Scientist: An arginine stands out on this target, menaquinone-dependent protoporphyrinogen oxidase from Bacteroidia, reaching toward a pair of aspartates on our minibinder.

The target is: MKTAILYLSTHGCTINVAHRIAVKLGGEVDLINLKNKPRVRLDDYDRIILGGSIHAGKIQKELRSFCERNLDKLTQKELGLYICCMYKGVQAEVQLRNAFPEALHRHAKAEAIMGGAFYFEKMNFVERFLVKKMTGTTKTTVRINQDAIRRFSDKMKQSTISDPDRA

The starting binder is: NKLTREETAEILFDEADRLREENGAELAGKTLEELVKAFNKFLEENGAMDEIRKKISEKQLKELSSLIRHVIKGVFGFN

Here is the predicted structure of the unmutated complex.
Amino acid sequence: MKTAILYLSTHGCTINVAHRIAVKLGGEVDLINLKNKPRVRLDDYDRIILGGSIHAGKIQKELRSFCERNLDKLTQKELGLYICCMYKGVQAEVQLRNAFPEALHRHAKAEAIMGGAFYFEKMNFVERFLVKKMTGTTKTTVRINQDAIRRFSDKMKQSTISDPDRA
Amino acid sequence: NKLTREETAEILFDEADRLREENGAELAGKTLEELVKAFNKFLEENGAMDEIRKKISEKQLKELSSLIRHVIKGVFGFN
């Protein structure tokens, strides 16, 4: 089974999660930042995992646009959806709902909210100022939910399709 | 008492996240190889490396540096 994990991120949490998922899935897994390679060949993959971060407004629109352009192909794949966000509870669930078209939510085999991270050392001066003003933190903080990643990955591994020619 | 590859990776990711939280400013701008060296040192100093070595197979041990490199790529955001 050939898998692609497609993500849009500039802050690293979505990348961190993508690598964690890749280790748990095993096999042939390509990690692709859609910012760098927006025209990925979906036909090359049996399983697709889409990852986004929340509150990067333009990046969310770019991810949704990619999903809308590729709805037909994505609904033919074993599909997983995740986001990174620092919100919890109902707020986080709303963000997950808004991140992807409804057709993908209906089709997805697994969906998860993976927690989030602020990587303060990767921020420019303006970003640090805005985050500090809004949140009060000046410290790199990692709140990634390893249990959510494990459960998501376990659900994605439960594929009933086996195709050795595509391995 | 044996660790699977997945369990080993979970431990390594959690330790690398801790390294970045505790030392992120000091480690900013480091190369992948410098970060791998810093992480190996971190794991030796806190005893995690010894515990991992005791609980993994010889095959896993040969693959351990590749796994560590993968973990650091994820945690520090390399492509």
């Amino acid at each position: 089974m050939k898998t692609a994990i497609l993500y849009l991120s500039t802050h690293g949490c979505t990348i961190n999660v993508a690598h964690r998922i890749a280790v748990k899935l095993g096999g042939e897994v390509d990690l692709i930042n859609l910012k760098n390679k927006p025209r990925v060949r979906l036909d090359d993959y049996d399983r697709i995992i889409l990852g986004g971060s929340i509150h990067a407004g333009k990046i969310q629109k770019e991810l949704r646009s990619f999903c809308e352009r590729n709805l037909d192909k994505l609904t033919q794949k074993e599909l997983g959806l995740y986001i990174c966000c620092m919100y919890k509870g109902v707020q986080a669930e709303v963000q997950l709902r808004n991140a992807f078209p409804e057709a993908l939510h209906r089709h997805a085999k697994a969906e998860a909210i993976m927690g989030g991270a602020f990587y303060f050392e990767k921020m420019n001066f303006v970003e640090r100022f805005l985050v500090k003003k809004m949140t009060g933190t000046t410290k790199t903080t990692v709140r990634i939910n390893q249990d959510a990643i494990r459960r998501f990955s376990d659900k994605m591994k439960q594929s009933t399709i086996s195709d050795p020619d595509r391995a | 008492n044996k660790l699977t590859r997945e369990e080993t990776a979970e431990i390594l990711f959690d330790e690398a996240d801790r390294l970045r939280e505790e030392n992120g400013a000091e480690l900013a701008g480091k190369t992948l190889e410098e970060l791998v060296k810093a992480f190996n040192k971190f794991l030796e100093e806190n005893g995690a490396m010894d515990e991992i070595r005791k609980k993994i197979s010889e095959k896993q041990l040969k693959e351990l540096s590749s796994l560590i490199r993968h973990v650091i790529k994820g945690v520090f955001g390399f492509n």

Colleague: That is target Arg20, facing binder Asp14 and Asp17 on helix 1. All structures and binding effects here are computed estimates, untested by experiment.

Scientist: What happens to the binder with Glu10Asp, Asp17Glu and Phe76Tyr?

Colleague: That mutant ranks worse, and its placement becomes uncertain. Originally, Glu10 pairs with target Lys24, Asp17 engages target Asn16 and Arg20, and Phe76 on helix 4 grazes target Lys122. Both acids keep their charge, so reach may matter, but no replacement is isolated.

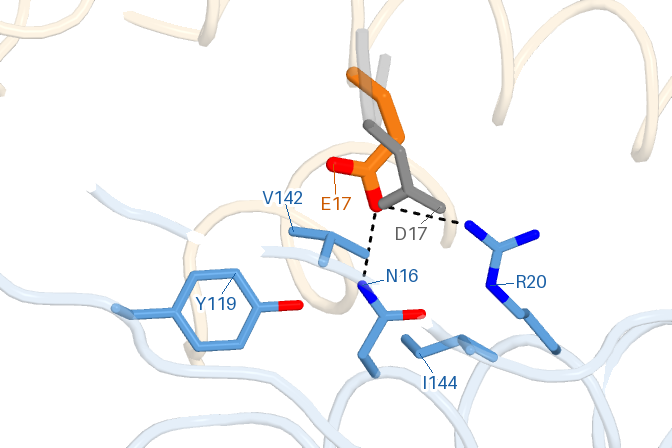
Asp17Glu near target Asn16, Arg20 and Val142, with the old side chain gray, the new one orange and target residues blue. Each close-up shows one of several predicted models, with close polar atoms joined by dashes; the text counts only contacts that most of the models share.

Scientist: And Ala28Lys in a loop, with His70Phe on helix 4?

Colleague: This is a far better predicted binder and becomes the current lead. Phe70 gives up histidine's hydrogen bonds to target His19 but rests against His19, Val23 and now Leu31, a largely nonpolar patch that plausibly suits its ring. Ala28 touched target Glu121, whereas Lys28 lies near the similarly charged target Arg128. Either replacement could contribute.

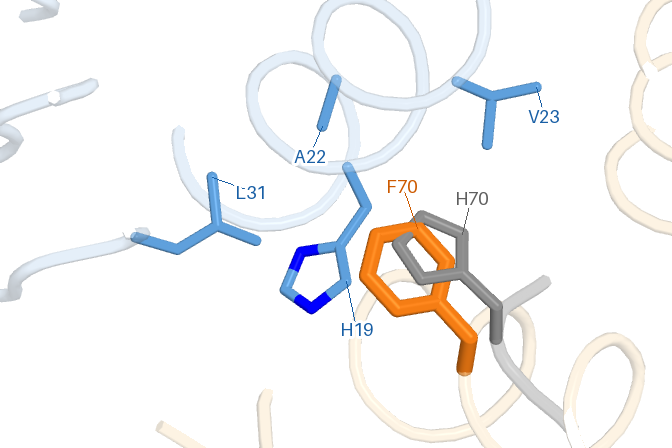
His70Phe beside target His19, Val23 and Leu31.

Scientist: What about Ala9Met and Arg20Leu, both on helix 1?

Colleague: Together they are expected to hurt badly. Methionine meets target Val23, as alanine does. Leucine keeps binder Arg20's contact with target Tyr119 and adds Thr140, but cannot form its salt bridge to Glu121, which may be the cost.

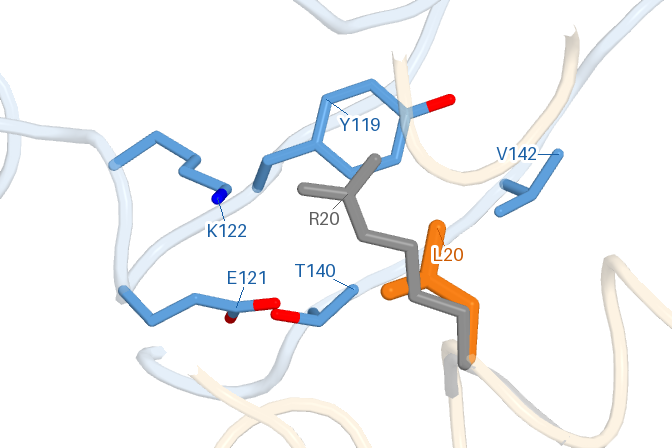
Arg20Leu near target Tyr119, Glu121 and Thr140.

Scientist: How do Asp17Ser, Phe70Asp and Gly74Leu fare?

Colleague: They rank far worse, with no dependable binding arrangement. Serine removes the charge facing target Arg20, and aspartate brings charge to the nonpolar patch. Gly74 on helix 4 makes a backbone hydrogen bond with target Asn16, an approach leucine might obstruct.

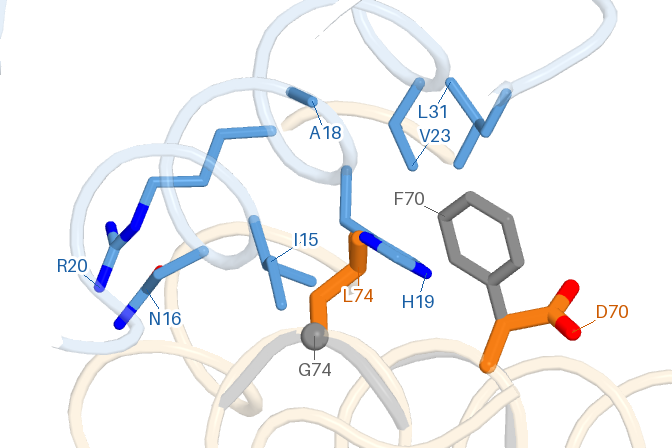
Phe70Asp and Gly74Leu, overlaid on the earlier design's pose, near target Asn16, His19, Val23 and Leu31.

Scientist: Suppose helix 1 takes Phe13Tyr and Asp14Lys?

Colleague: The result is a much poorer predicted binder. Phe13 lies against target His19 and Arg20; tyrosine keeps the Arg20 contact and hydrogen-bonds to His19's backbone. Lys14 loses aspartate's bonds to target Arg20 and Gln146, and binder Asp17 lets go of target Asn16. Reversing a charge beside an arginine is a likely liability.

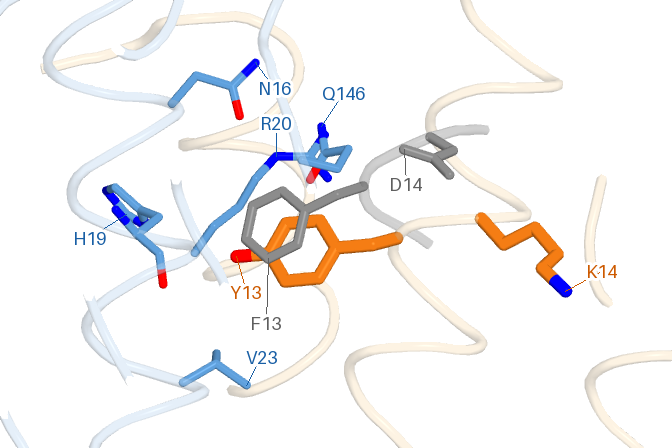
Phe13Tyr and Asp14Lys near target His19, Arg20 and Gln146.

Scientist: What do Arg20Ser, Glu21Ala and Val75Phe do?

Colleague: That mutant ranks far worse. On helix 1, serine loses the salt bridge to target Glu121, while alanine loses glutamate's bonds to target Arg143 and the Val142 backbone. On helix 4, Phe75 reaches target Tyr119 and Val142 where valine had only glancing contacts, apparently without compensating.

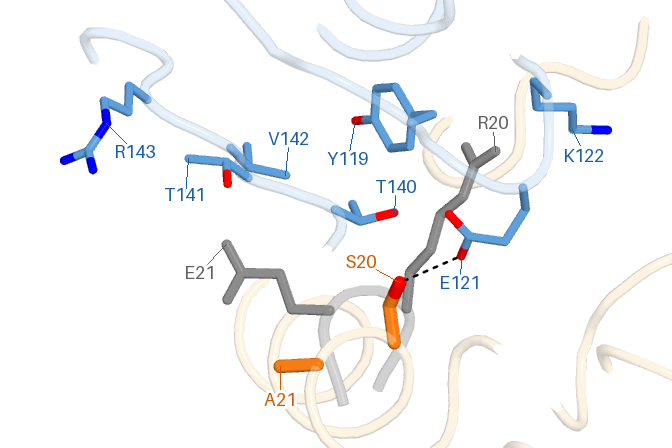
Arg20Ser and Glu21Ala near target Glu121, Val142 and Arg143.

Scientist: And Gly74Ser, Val75Ala and Gly77Ser, around the end of helix 4?

Colleague: They are expected to hurt greatly, and the binder has no reliable placement. In the current lead, Gly74's backbone bonds with target Asn16, Val75 brushes target Tyr119, and Gly77 skims target Ile15. The glycines may allow a close approach or a turn that serine disfavors.

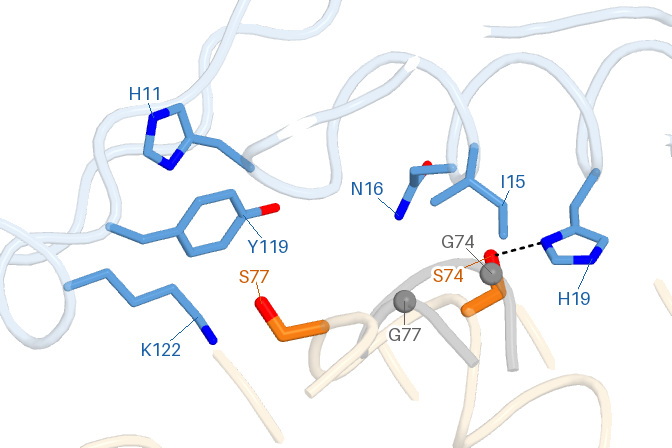
Gly74Ser and Gly77Ser near target Ile15, Asn16 and His19.

Scientist: What comes of Arg5Glu on helix 1 with Phe70Trp?

Colleague: A far poorer predicted binder. Glu5 loses arginine's faint touch on target Val23. Tryptophan retains target His19 and Leu31 and bonds to His19's backbone, but trades Val23 for Ala22. Binder Asp14 and Asp17 also lose polar contacts, so the larger ring may shift the fit.

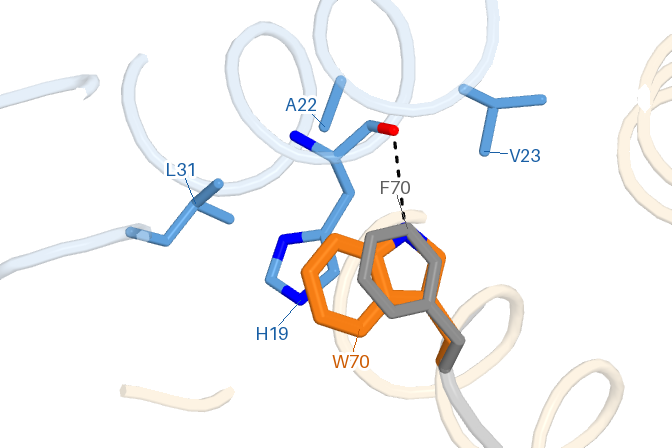
Phe70Trp beside target His19, Ala22, Val23 and Leu31.

Scientist: How about Asp17Tyr with Lys73His?

Colleague: The pair ranks much worse, leaving the docking unresolved. Lys73 on helix 4 only grazes target Ile15 and His19. Asp17 bonds to target Asn16 and Arg20 and touches Val142, so a bulky neutral ring there seems the likelier problem.

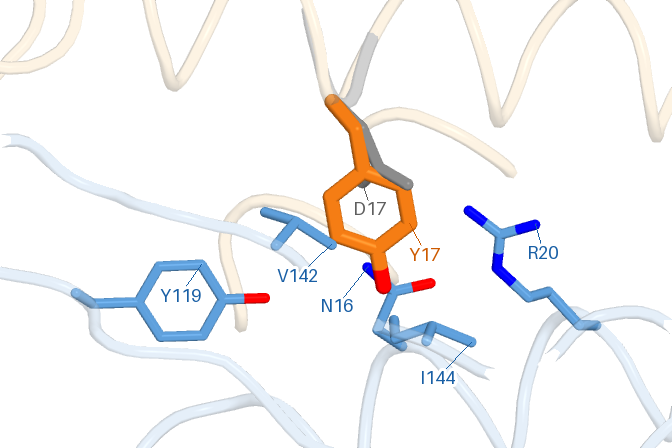
Asp17Tyr, overlaid on the earlier design's pose, near target Asn16, Arg20 and Val142.

Scientist: What is the effect of Glu10Gln with Phe70Tyr?

Colleague: That combination is expected to hurt considerably. Gln10 turns a light contact with target Gln146 into a hydrogen bond, while binder Asp14 loses its own bond there. Tyr70 bonds to target His19's backbone but loses Leu31, suggesting the hydroxyl pulls the ring off part of the patch.

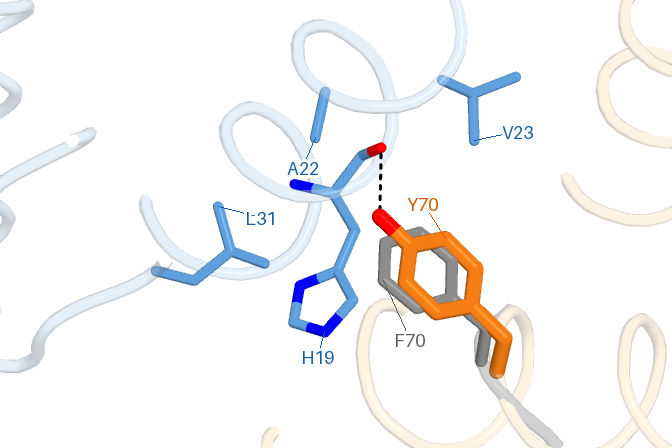
Phe70Tyr beside target His19, Val23 and Leu31.

Scientist: And Phe70Tyr alongside Arg20Val and Asn79Val?

Colleague: This mutant also ranks far worse. Tyrosine again exchanges target Leu31 for the backbone bond. Val20 touches target Tyr119 but cannot pair with Glu121, and Val79, at the binder's tail, loses asparagine's faint contacts around target Tyr7. The blame cannot be divided.

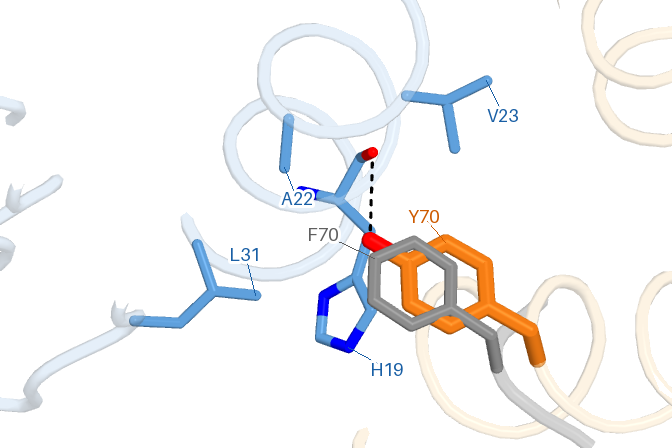
Phe70Tyr in this mutant, near target His19, Val23 and Leu31.

Scientist: What does Ala16Gly do on helix 1?

Colleague: It gives a better predicted binder, which becomes the current lead. Neither residue holds a contact with the target. Binder Glu10 settles against target Gln146 as Asp14 loses its hydrogen bond there. Glycine usually loosens a helix and might permit an adjustment, but the contacts leave the gain unexplained.

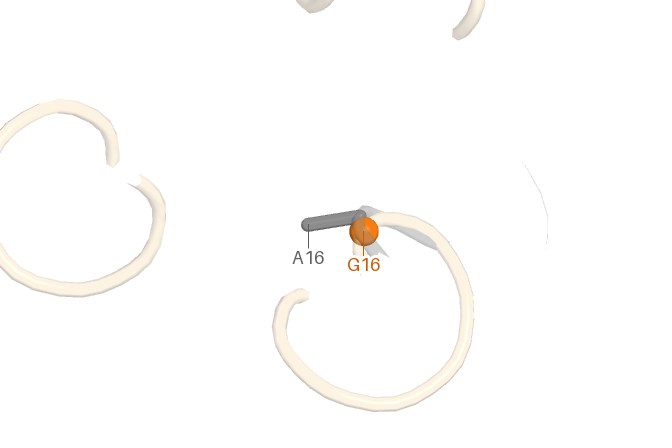
Ala16Gly, with no target residue close enough to draw.

Scientist: What about Arg20Trp with Phe78Tyr?

Colleague: They rank far worse. Tryptophan lies against target Tyr119, Lys122 and Thr140 and hydrogen-bonds to Thr140, but forfeits the Glu121 salt bridge. Tyr78 in the tail skims target Ile15 and His19, just as phenylalanine does. Every replacement of binder Arg20 so far loses that bridge, suggesting charge matters more than added surface.

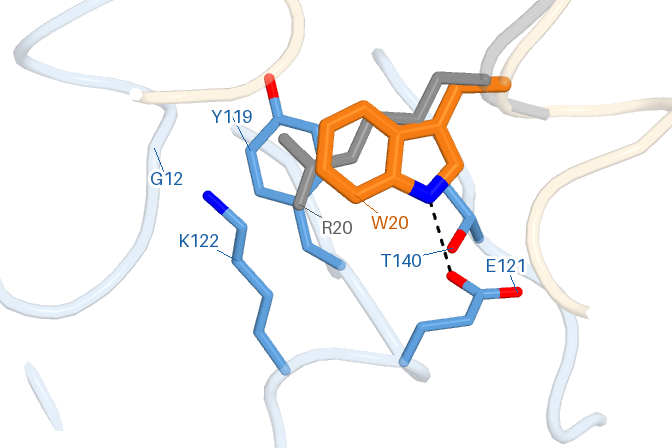
Arg20Trp near target Tyr119, Glu121, Lys122 and Thr140.

Scientist: How do Glu6Arg and Glu21Phe, both on helix 1, come out?

Colleague: As a much poorer predicted binder, with no trustworthy pose. Glu6 touches target Lys24 and pairs with Lys157, where arginine would probably be repelled. Phenylalanine can supply neither Glu21's salt bridge to target Arg143 nor its hydrogen bond to Val142's backbone.

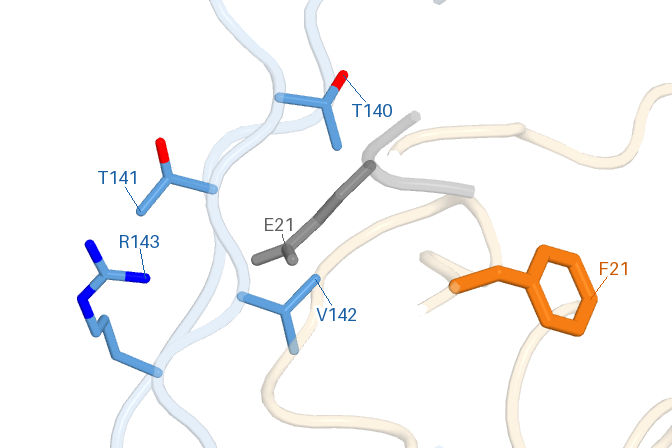
Glu21Phe, overlaid on the earlier design's pose, near target Thr140, Val142 and Arg143.

Scientist: And Glu21Phe with Glu10Arg?

Colleague: Those are expected to hurt severely. Glu10 pairs with target Lys24 and Arg150, and Glu21 lies along the target strand leading to Arg143. Neither new side chain finds a lasting partner, and binder Asp14's salt bridge disappears too. This basic surface seems to need acids opposite it.

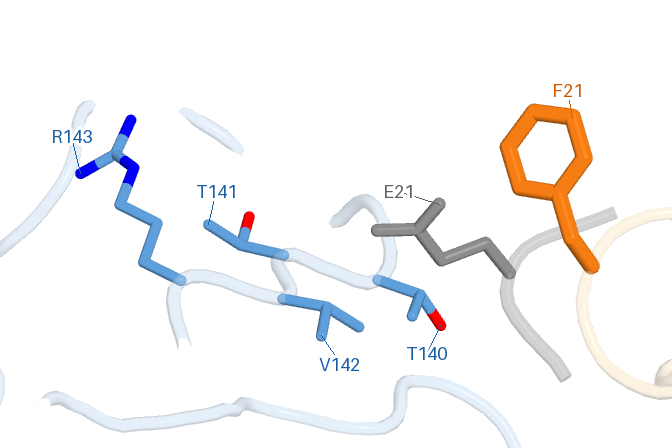
Glu21Phe in this mutant, near target Thr141, Val142 and Arg143.

Scientist: What happens with Asn40Ser on helix 2, plus Glu51Lys and Lys55Arg on helix 3?

Colleague: The mutant ranks better and becomes the current lead. None of these positions keeps hold of the target before or after, so contacts offer no explanation. An effect on the binder's own fold is possible.

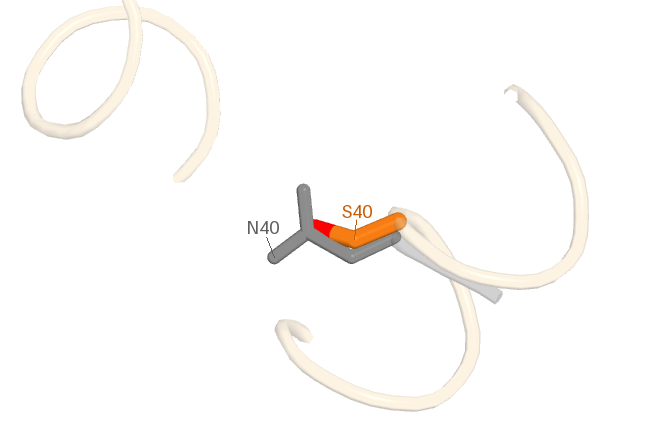
Asn40Ser, with no target residue close enough to draw.

Scientist: And Leu67Tyr on helix 4?

Colleague: It is a poorer predicted binder. Leucine makes no sustained target contact, and tyrosine merely brushes target Val23. The larger, more polar ring may disturb the binder's own packing, though the contacts do not show why it loses.

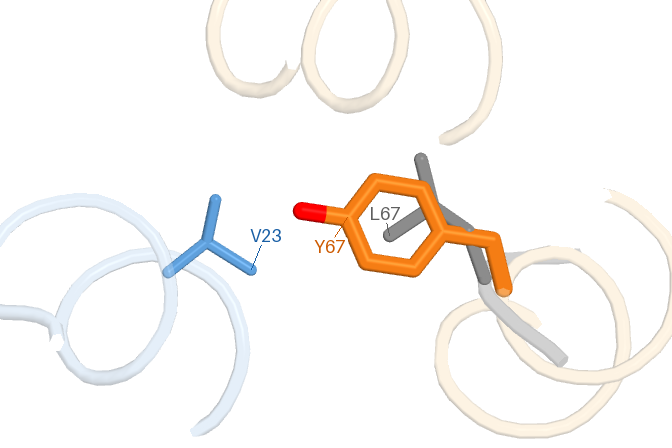
Leu67Tyr near target Val23.

Scientist: Which design comes out best overall?

Colleague: The one carrying Ala16Gly, Ala28Lys, Asn40Ser, Glu51Lys, Lys55Arg and His70Phe. It ranks far better than the start, and its interface is confidently predicted.

Its sequence is: NKLTREETAEILFDEGDRLREENGAELKGKTLEELVKAFSKFLEENGAMDKIRKRISEKQLKELSSLIRFVIKGVFGFN

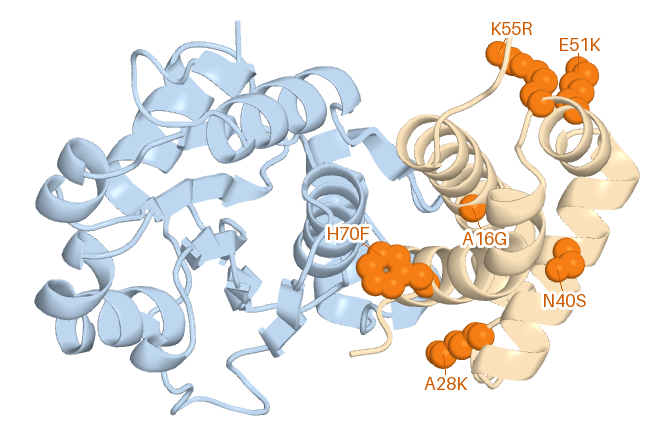
The final complex, with the target pale blue, the binder pale orange and side chains that differ from the start as orange spheres.

Scientist: So what does this target want from a binder?

Colleague: The predictions favor an acidic face on helix 1: Glu6 for target Lys157, Glu10 for Lys24 and Arg150, Asp14 and Asp17 for target Arg20, and Glu21 for Arg143 and the Val142 backbone. Binder Arg20 supplies the opposite charge for target Glu121, which binder Lys28 also touches in the final design.

They also favor nonpolar side chains around target His19 and Val23: Ala9, Phe13 and especially Phe70, which extends to Leu31. Glycines at binder positions 74 and 77 appear worth keeping, as does Leu67.

Since most replacements come in groups, individual preferences remain inferences. With that caution, the predictions argue against removing or reversing the paired charges, crowding the glycines, or trading Phe70's nonpolar fit for a hydrogen bond.